Interviewer: The target is a putative Fis-like DNA-binding protein from Sutterellaceae: MTEAEKKQGDNEQDELARLVVSRVEDYVRDLDGVDGLPIHGMIVSAVERPLFRWAMNKAGQNQKLAAKILGINRNTLHKKLREQGFWNAP

The starting nanobody, numbered sequentially, is: QVQLQESGGGLVQPGGSLRLSCAASGSTIPPYFMGWYRQVPGKERELVATIDLDGSTTFADSARGRFTISRGNAKNTVYLQMNNLKPEDTAVYYCWSWLPTGPSGFTWGQGTQVTVSS

A model of the two together, with the target as the first chain:
Amino acid sequence: MTEAEKKQGDNEQDELARLVVSRVEDYVRDLDGVDGLPIHGMIVSAVERPLFRWAMNKAGQNQKLAAKILGINRNTLHKKLREQGFWNAP
Amino acid sequence: QVQLQESGGGLVQPGGSLRLSCAASGSTIPPYFMGWYRQVPGKERELVATIDLDGSTTFADSARGRFTISRGNAKNTVYLQMNNLKPEDTAVYYCWSWLPTGPSGFTWGQGTQVTVSS
């Protein structure tokens, strides 16, 4: 492993990593230690929504182009857009 | 701002059934997650059930097999069907919803009492 890769993997002071952990702790705190929160889905949704909005805006609402910009399969993007809410598209 | 309106609580005999409803309003998109937790006075809160926009669900072990959770067609309403109720299911049941807005994103209802007694 390079020094940069080792430092990144060992150090949770990376700003994105720290924000993720902090948000998880906020969610857990709001329910006062209750088990079974869908934390994985919450965090993934919170990150994916602004990312997909950015890509769709850049693509002029063209899903094929947005998928290319994001580097993911078009069918994958379509499924995830539907999962994010009002996009129950044909 | 999301607002939650709960209904469906009440008094029921052991073995009976109740259906709780919770409607979310005040948002242009439906909550990503909705669900219920319950609180027995003097005990820790328990997350009873969750449901996401795709209809994927989770349940506490105490509820699995007896309770089901579903969303209405518009995704802004969630239902908890509680069957074969037992005295230990007696609690205040709180609806909650979650959207990825700000640090928390949670909204909680006012609670509805479910009482299971002979």

Designer: Every structure and outcome here is a prediction, with no measured affinity behind it.

Interviewer: What's the binding outcome of I29L+F33H+W96F?

Designer: A predicted reduction, with no reliable pose. The binder's F33 and W96 both rest on target P38 and M42, and a polar histidine and smaller phenylalanine may cover that nonpolar patch poorly.

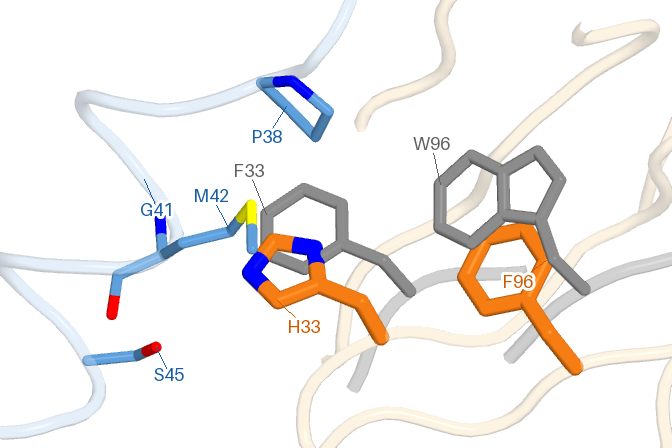
F33H and W96F near target P38, G41 and M42, with old side chains gray, new ones orange and target residues blue. The close-ups each come from a single predicted structure, whose polar contacts are dashed; some don't hold up in repeat predictions, and the text doesn't count them.

Interviewer: Does F33R+P100G+P103S weaken or strengthen binding?

Designer: It weakens predicted binding greatly, leaving the pose uncertain. Arginine brings charge to that same patch, and losing two prolines may loosen the binder's CDR3 loop, where P100 meets target A46.

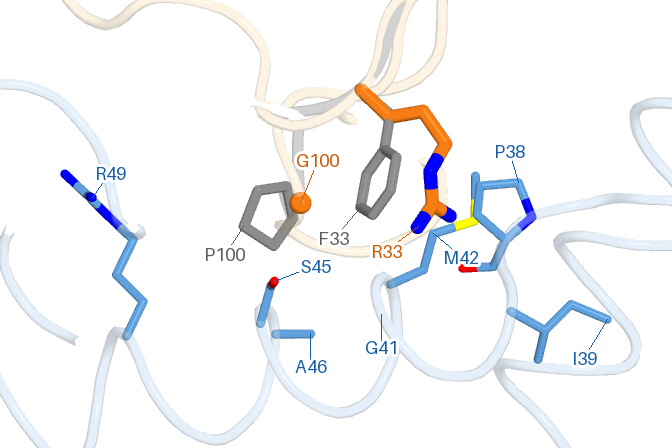
F33R and P100G, overlaid on the earlier pose, near target P38, M42 and A46.

Interviewer: What happens when the binder carries L53K+D54E+W98I?

Designer: Predicted binding deteriorates sharply, and no clear pose emerges. Isoleucine probably can't span target Y27 and M42 as the binder's W98 does, while glutamate keeps a negative charge near target E83.

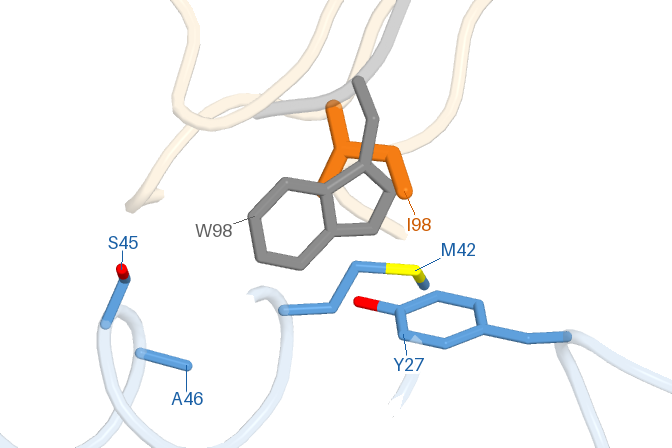
W98I near target Y27 and M42.

Interviewer: What's the outcome of I29F+F33M+W98F?

Designer: A predicted reduction, without a dependable pose. The replacements are all hydrophobic, so ring size and shape at binder positions 33 and 98 may matter too.

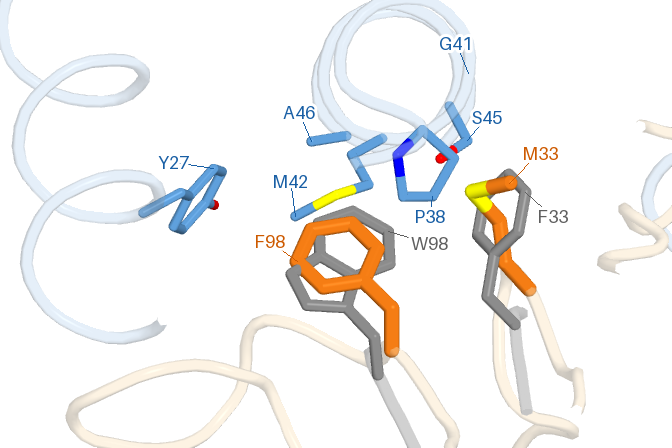
F33M and W98F near target Y27, P38 and M42.

Interviewer: Does I29E+W96R+P103Y weaken or strengthen binding?

Designer: It weakens it severely in the prediction, and the pose is unresolved. The binder's I29 and P103 only graze the target, so I suspect the arginine, which puts charge where W96 covers target P38 and M42.

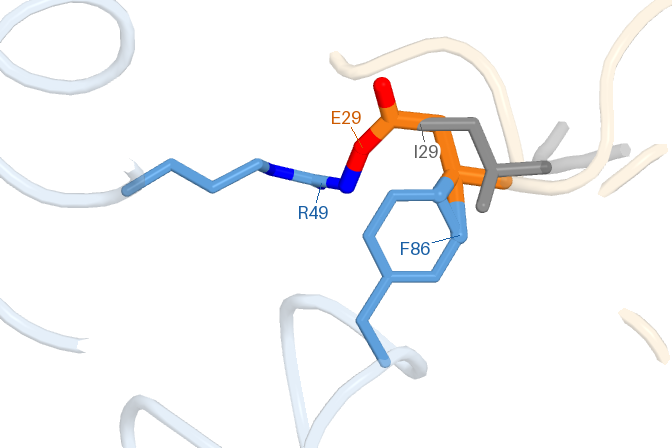
I29E near target R49 and F86.

Interviewer: What happens with D54Y+T58Y+W98L?

Designer: Predicted binding deteriorates steeply, with no trustworthy pose. The binder again gives up W98's broad ring against target Y27 and M42, though the two bulky tyrosines could share the blame.

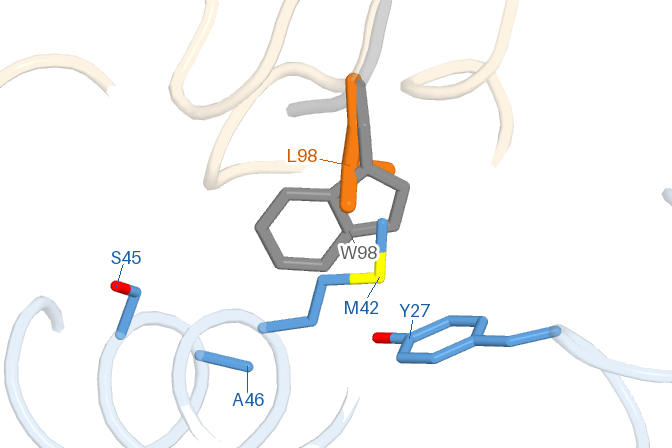
W98L, overlaid on the earlier pose, near target Y27 and M42.

Interviewer: What's the outcome of I29T+F106M?

Designer: No meaningful predicted shift, so the start remains the running best. Methionine keeps F106's contacts with target Y27 and L31 but loses D30, L37 and M42. A new hydrogen bond from binder Y37 to the target's G36 backbone may compensate.

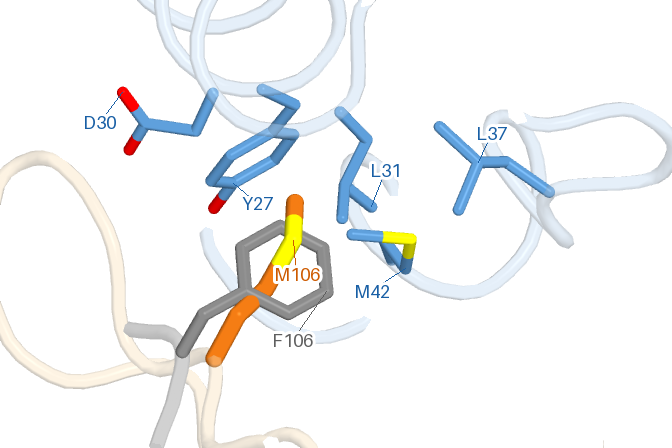
F106M near target Y27, L31 and M42.

Interviewer: Does F33R+S104G weaken or strengthen binding?

Designer: It weakens predicted binding greatly, and the pose is unsettled. Charge again replaces the binder's ring over target P38, G41 and M42, and glycine lacks the hydroxyl S104 offers target D30.

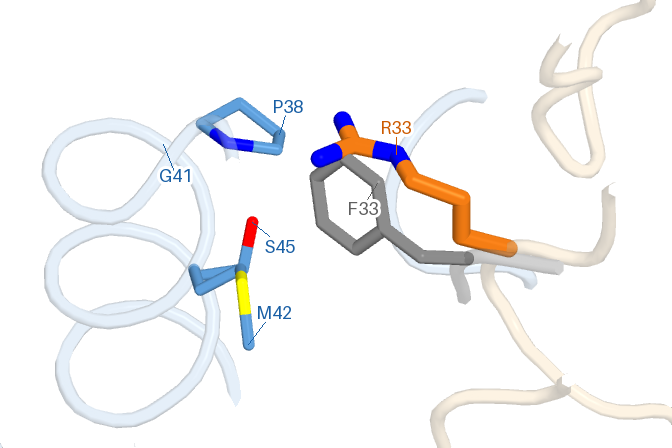
F33R near target P38, G41 and M42.

Interviewer: What happens with T28N+Y32F+D54S?

Designer: Predicted binding improves, making this the running best. Serine removes the binder's negative charge beside target E83, plausibly easing repulsion. Phenylalanine still lies against target S45, R49 and Q84, though tyrosine's hydrogen bonds to the last two are gone. Binder position 28 makes no lasting contact either way. No replacement is tested alone, so the credit stays shared.

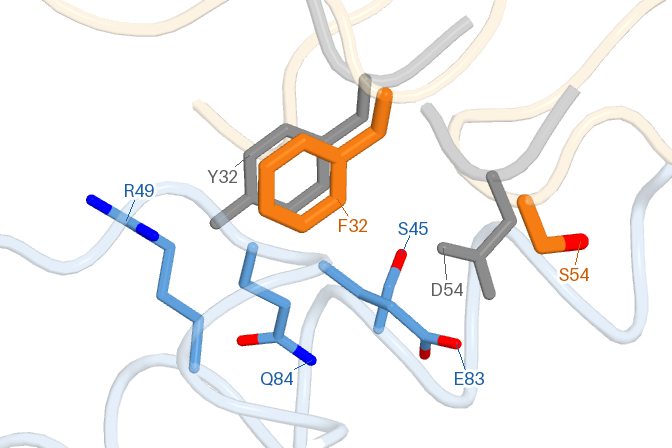
Y32F and D54S near target S45, R49, E83 and Q84.

Interviewer: What's the outcome of I29K+L53A+W96F on that design?

Designer: A large predicted reduction. Lysine trades isoleucine's contact with target G85 for a probably repulsive spot near target R49 and R53. Phenylalanine loses W96's hold on target P38 and M42, and alanine only brushes target E83.

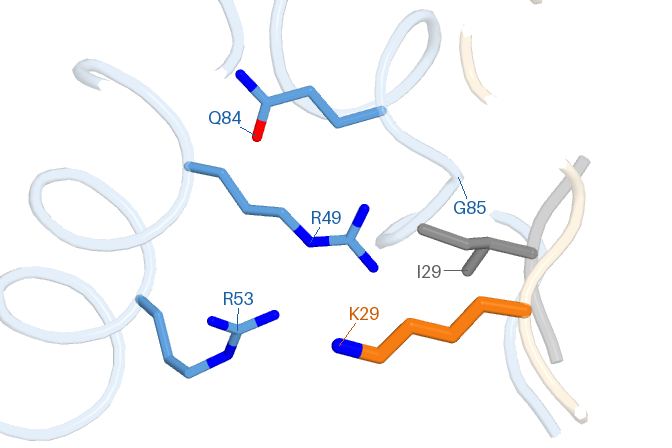
I29K near target R49, R53 and G85.

Interviewer: Does S54F+P100G+S104D weaken or strengthen binding?

Designer: It weakens predicted binding markedly, with no convincing pose. Aspartate replaces a hydrogen-bond partner of target D30 with a like charge. Glycine may also slacken CDR3, and phenylalanine may crowd target E83.

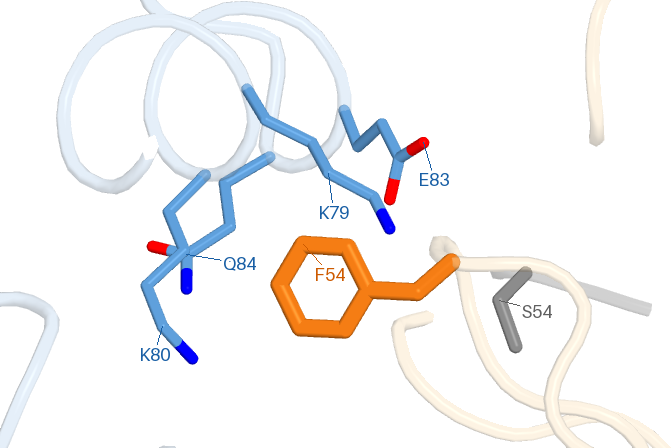
S54F near target K80, E83 and Q84.

Interviewer: What happens with I29S+F32W?

Designer: Predicted binding deteriorates. Serine loses target G85, and tryptophan keeps target S45 and R49 but loses Q84. The binder's W108 and F106 also leave target D30, so the larger ring may disturb the wider fit.

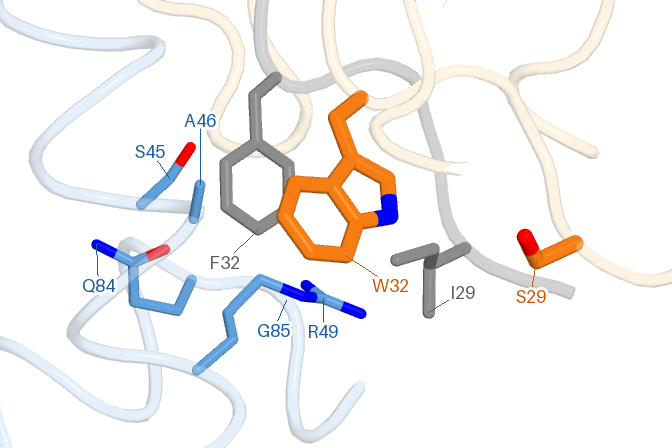
F32W and I29S near target S45, R49, Q84 and G85.

Interviewer: What's the outcome of F33L+G102N+F106T?

Designer: A large predicted reduction. Threonine retains only target D30, dropping F106's contacts with Y27, L31, L37 and M42. Leucine misses target G41, and asparagine loses G102's backbone hydrogen bond to target R23. The lost hydrophobic cover seems the likeliest cost.

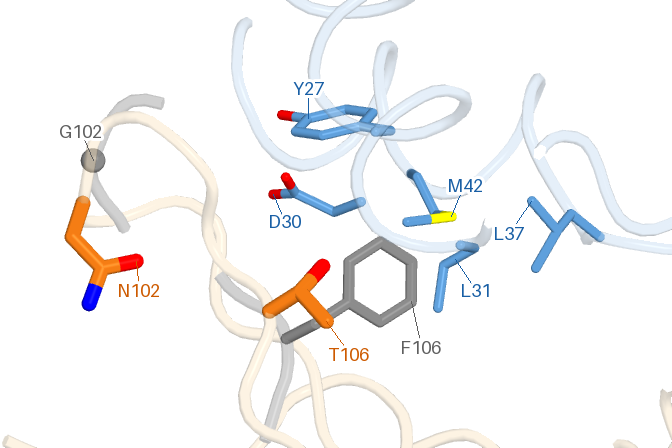
F106T and G102N, with target Y27, D30, L31, L37 and M42.

Interviewer: Does I29L+L53A+P103R weaken or strengthen binding?

Designer: It strengthens predicted binding and becomes the running best. Arginine keeps proline's backbone hydrogen bond to target R23 and adds a salt bridge to target D26, which may outweigh sitting near R23's positive charge. Leucine touches target R49 as well as G85, and alanine still reaches target E83.

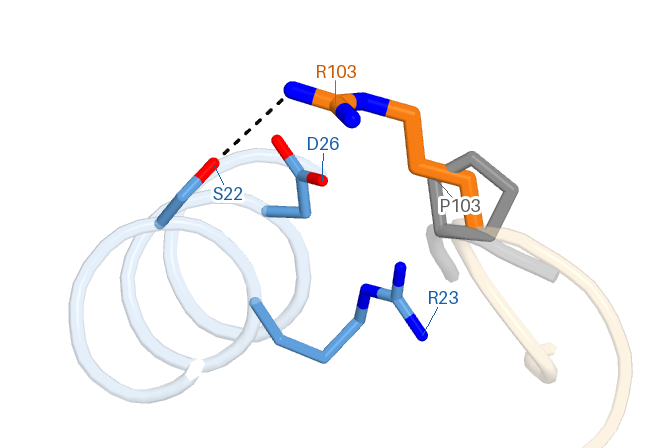
P103R near target R23 and D26.

Interviewer: What happens when that design carries T50L+F106W?

Designer: Predicted binding improves, giving a new running best with a shifted pose. Leucine settles on target P38, which threonine only skims. Tryptophan keeps target D30 and L31 but gives up Y27, L37 and M42, so its own contacts don't explain the gain. The shift may help: binder Y37 leaves target L31 for V34 and G36, hydrogen-bonding to the latter's backbone.

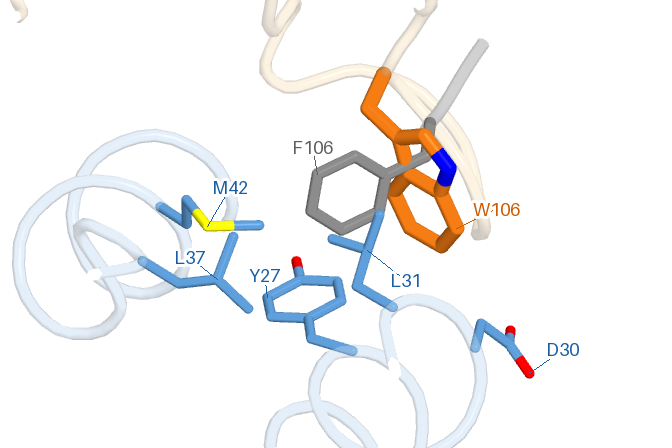
F106W near target Y27, D30 and L31.

Interviewer: What's the outcome of L29F+F32S+P100I?

Designer: A predicted reduction. Serine largely gives up the contacts that binder F32 now makes with target S45 and E83, and binder F33 slips off target M42. Those losses seem to outweigh isoleucine's added contact with target R49. Binder position 29 touches target G85 as before.

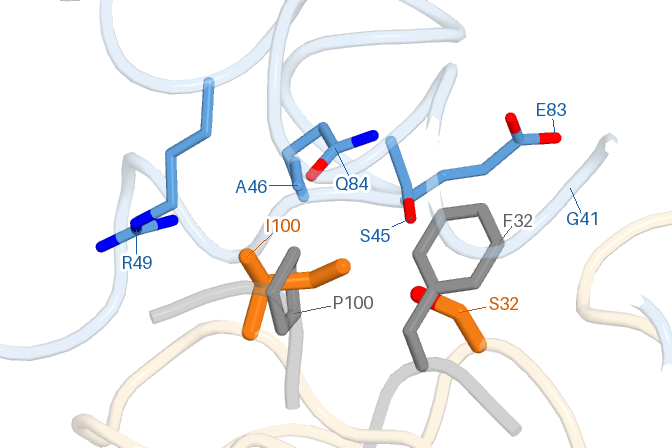
P100I and F32S near target S45, R49 and E83.

Interviewer: Does W96L+G102E+S104N weaken or strengthen binding?

Designer: It weakens predicted binding greatly. Leucine loses W96's contacts with target P38 and M42, and binder Y37 releases target G36. Asparagine gains a hydrogen bond to target D30, apparently too little to compensate, while glutamate stays at the fringe of target R23.

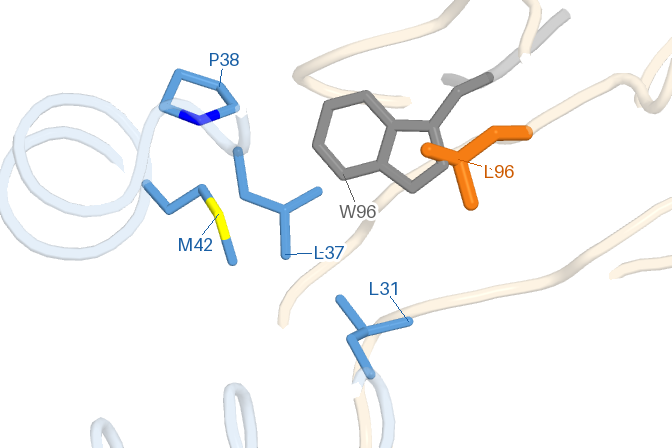
W96L near target P38 and M42.

Interviewer: Which design is best overall?

Designer: The one carrying T28N+I29L+Y32F+T50L+L53A+D54S+P103R+F106W, with a confidently modelled interface and predicted binding far better than the start's: QVQLQESGGGLVQPGGSLRLSCAASGSNLPPFFMGWYRQVPGKERELVALIDASGSTTFADSARGRFTISRGNAKNTVYLQMNNLKPEDTAVYYCWSWLPTGRSGWTWGQGTQVTVSS

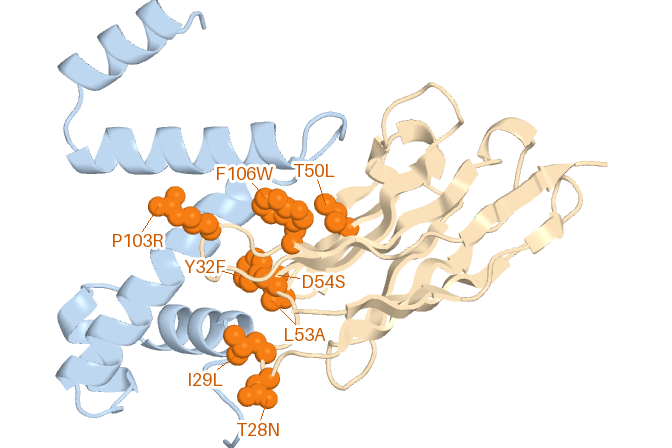
The final complex, target pale blue and binder pale orange, with side chains that differ from the start as orange spheres.

Interviewer: What does this target want from a binder?

Designer: The predictions favor an aromatic core, with binder F33 and W96 over target P38 and M42, and W98 against target Y27 and M42. Every variant changing one of these fares worse, though always alongside other replacements.

Around that core, they favor phenylalanine at binder position 32 against target S45, leucine at 50 on target P38, and a large hydrophobic side chain at 106 on target L31. The binder's framework contributes too, with Y37, R45 and L47 hydrogen-bonding to the backbone of the target's G33 to G36 loop. At the edges, they favor arginine at binder 103 for target D26, and small neutral residues at 53 and 54 beside target E83.

They argue against shrinking or charging the core rings, replacing binder P100, and placing acids beside target D30 or E83 or lysine beside target R49.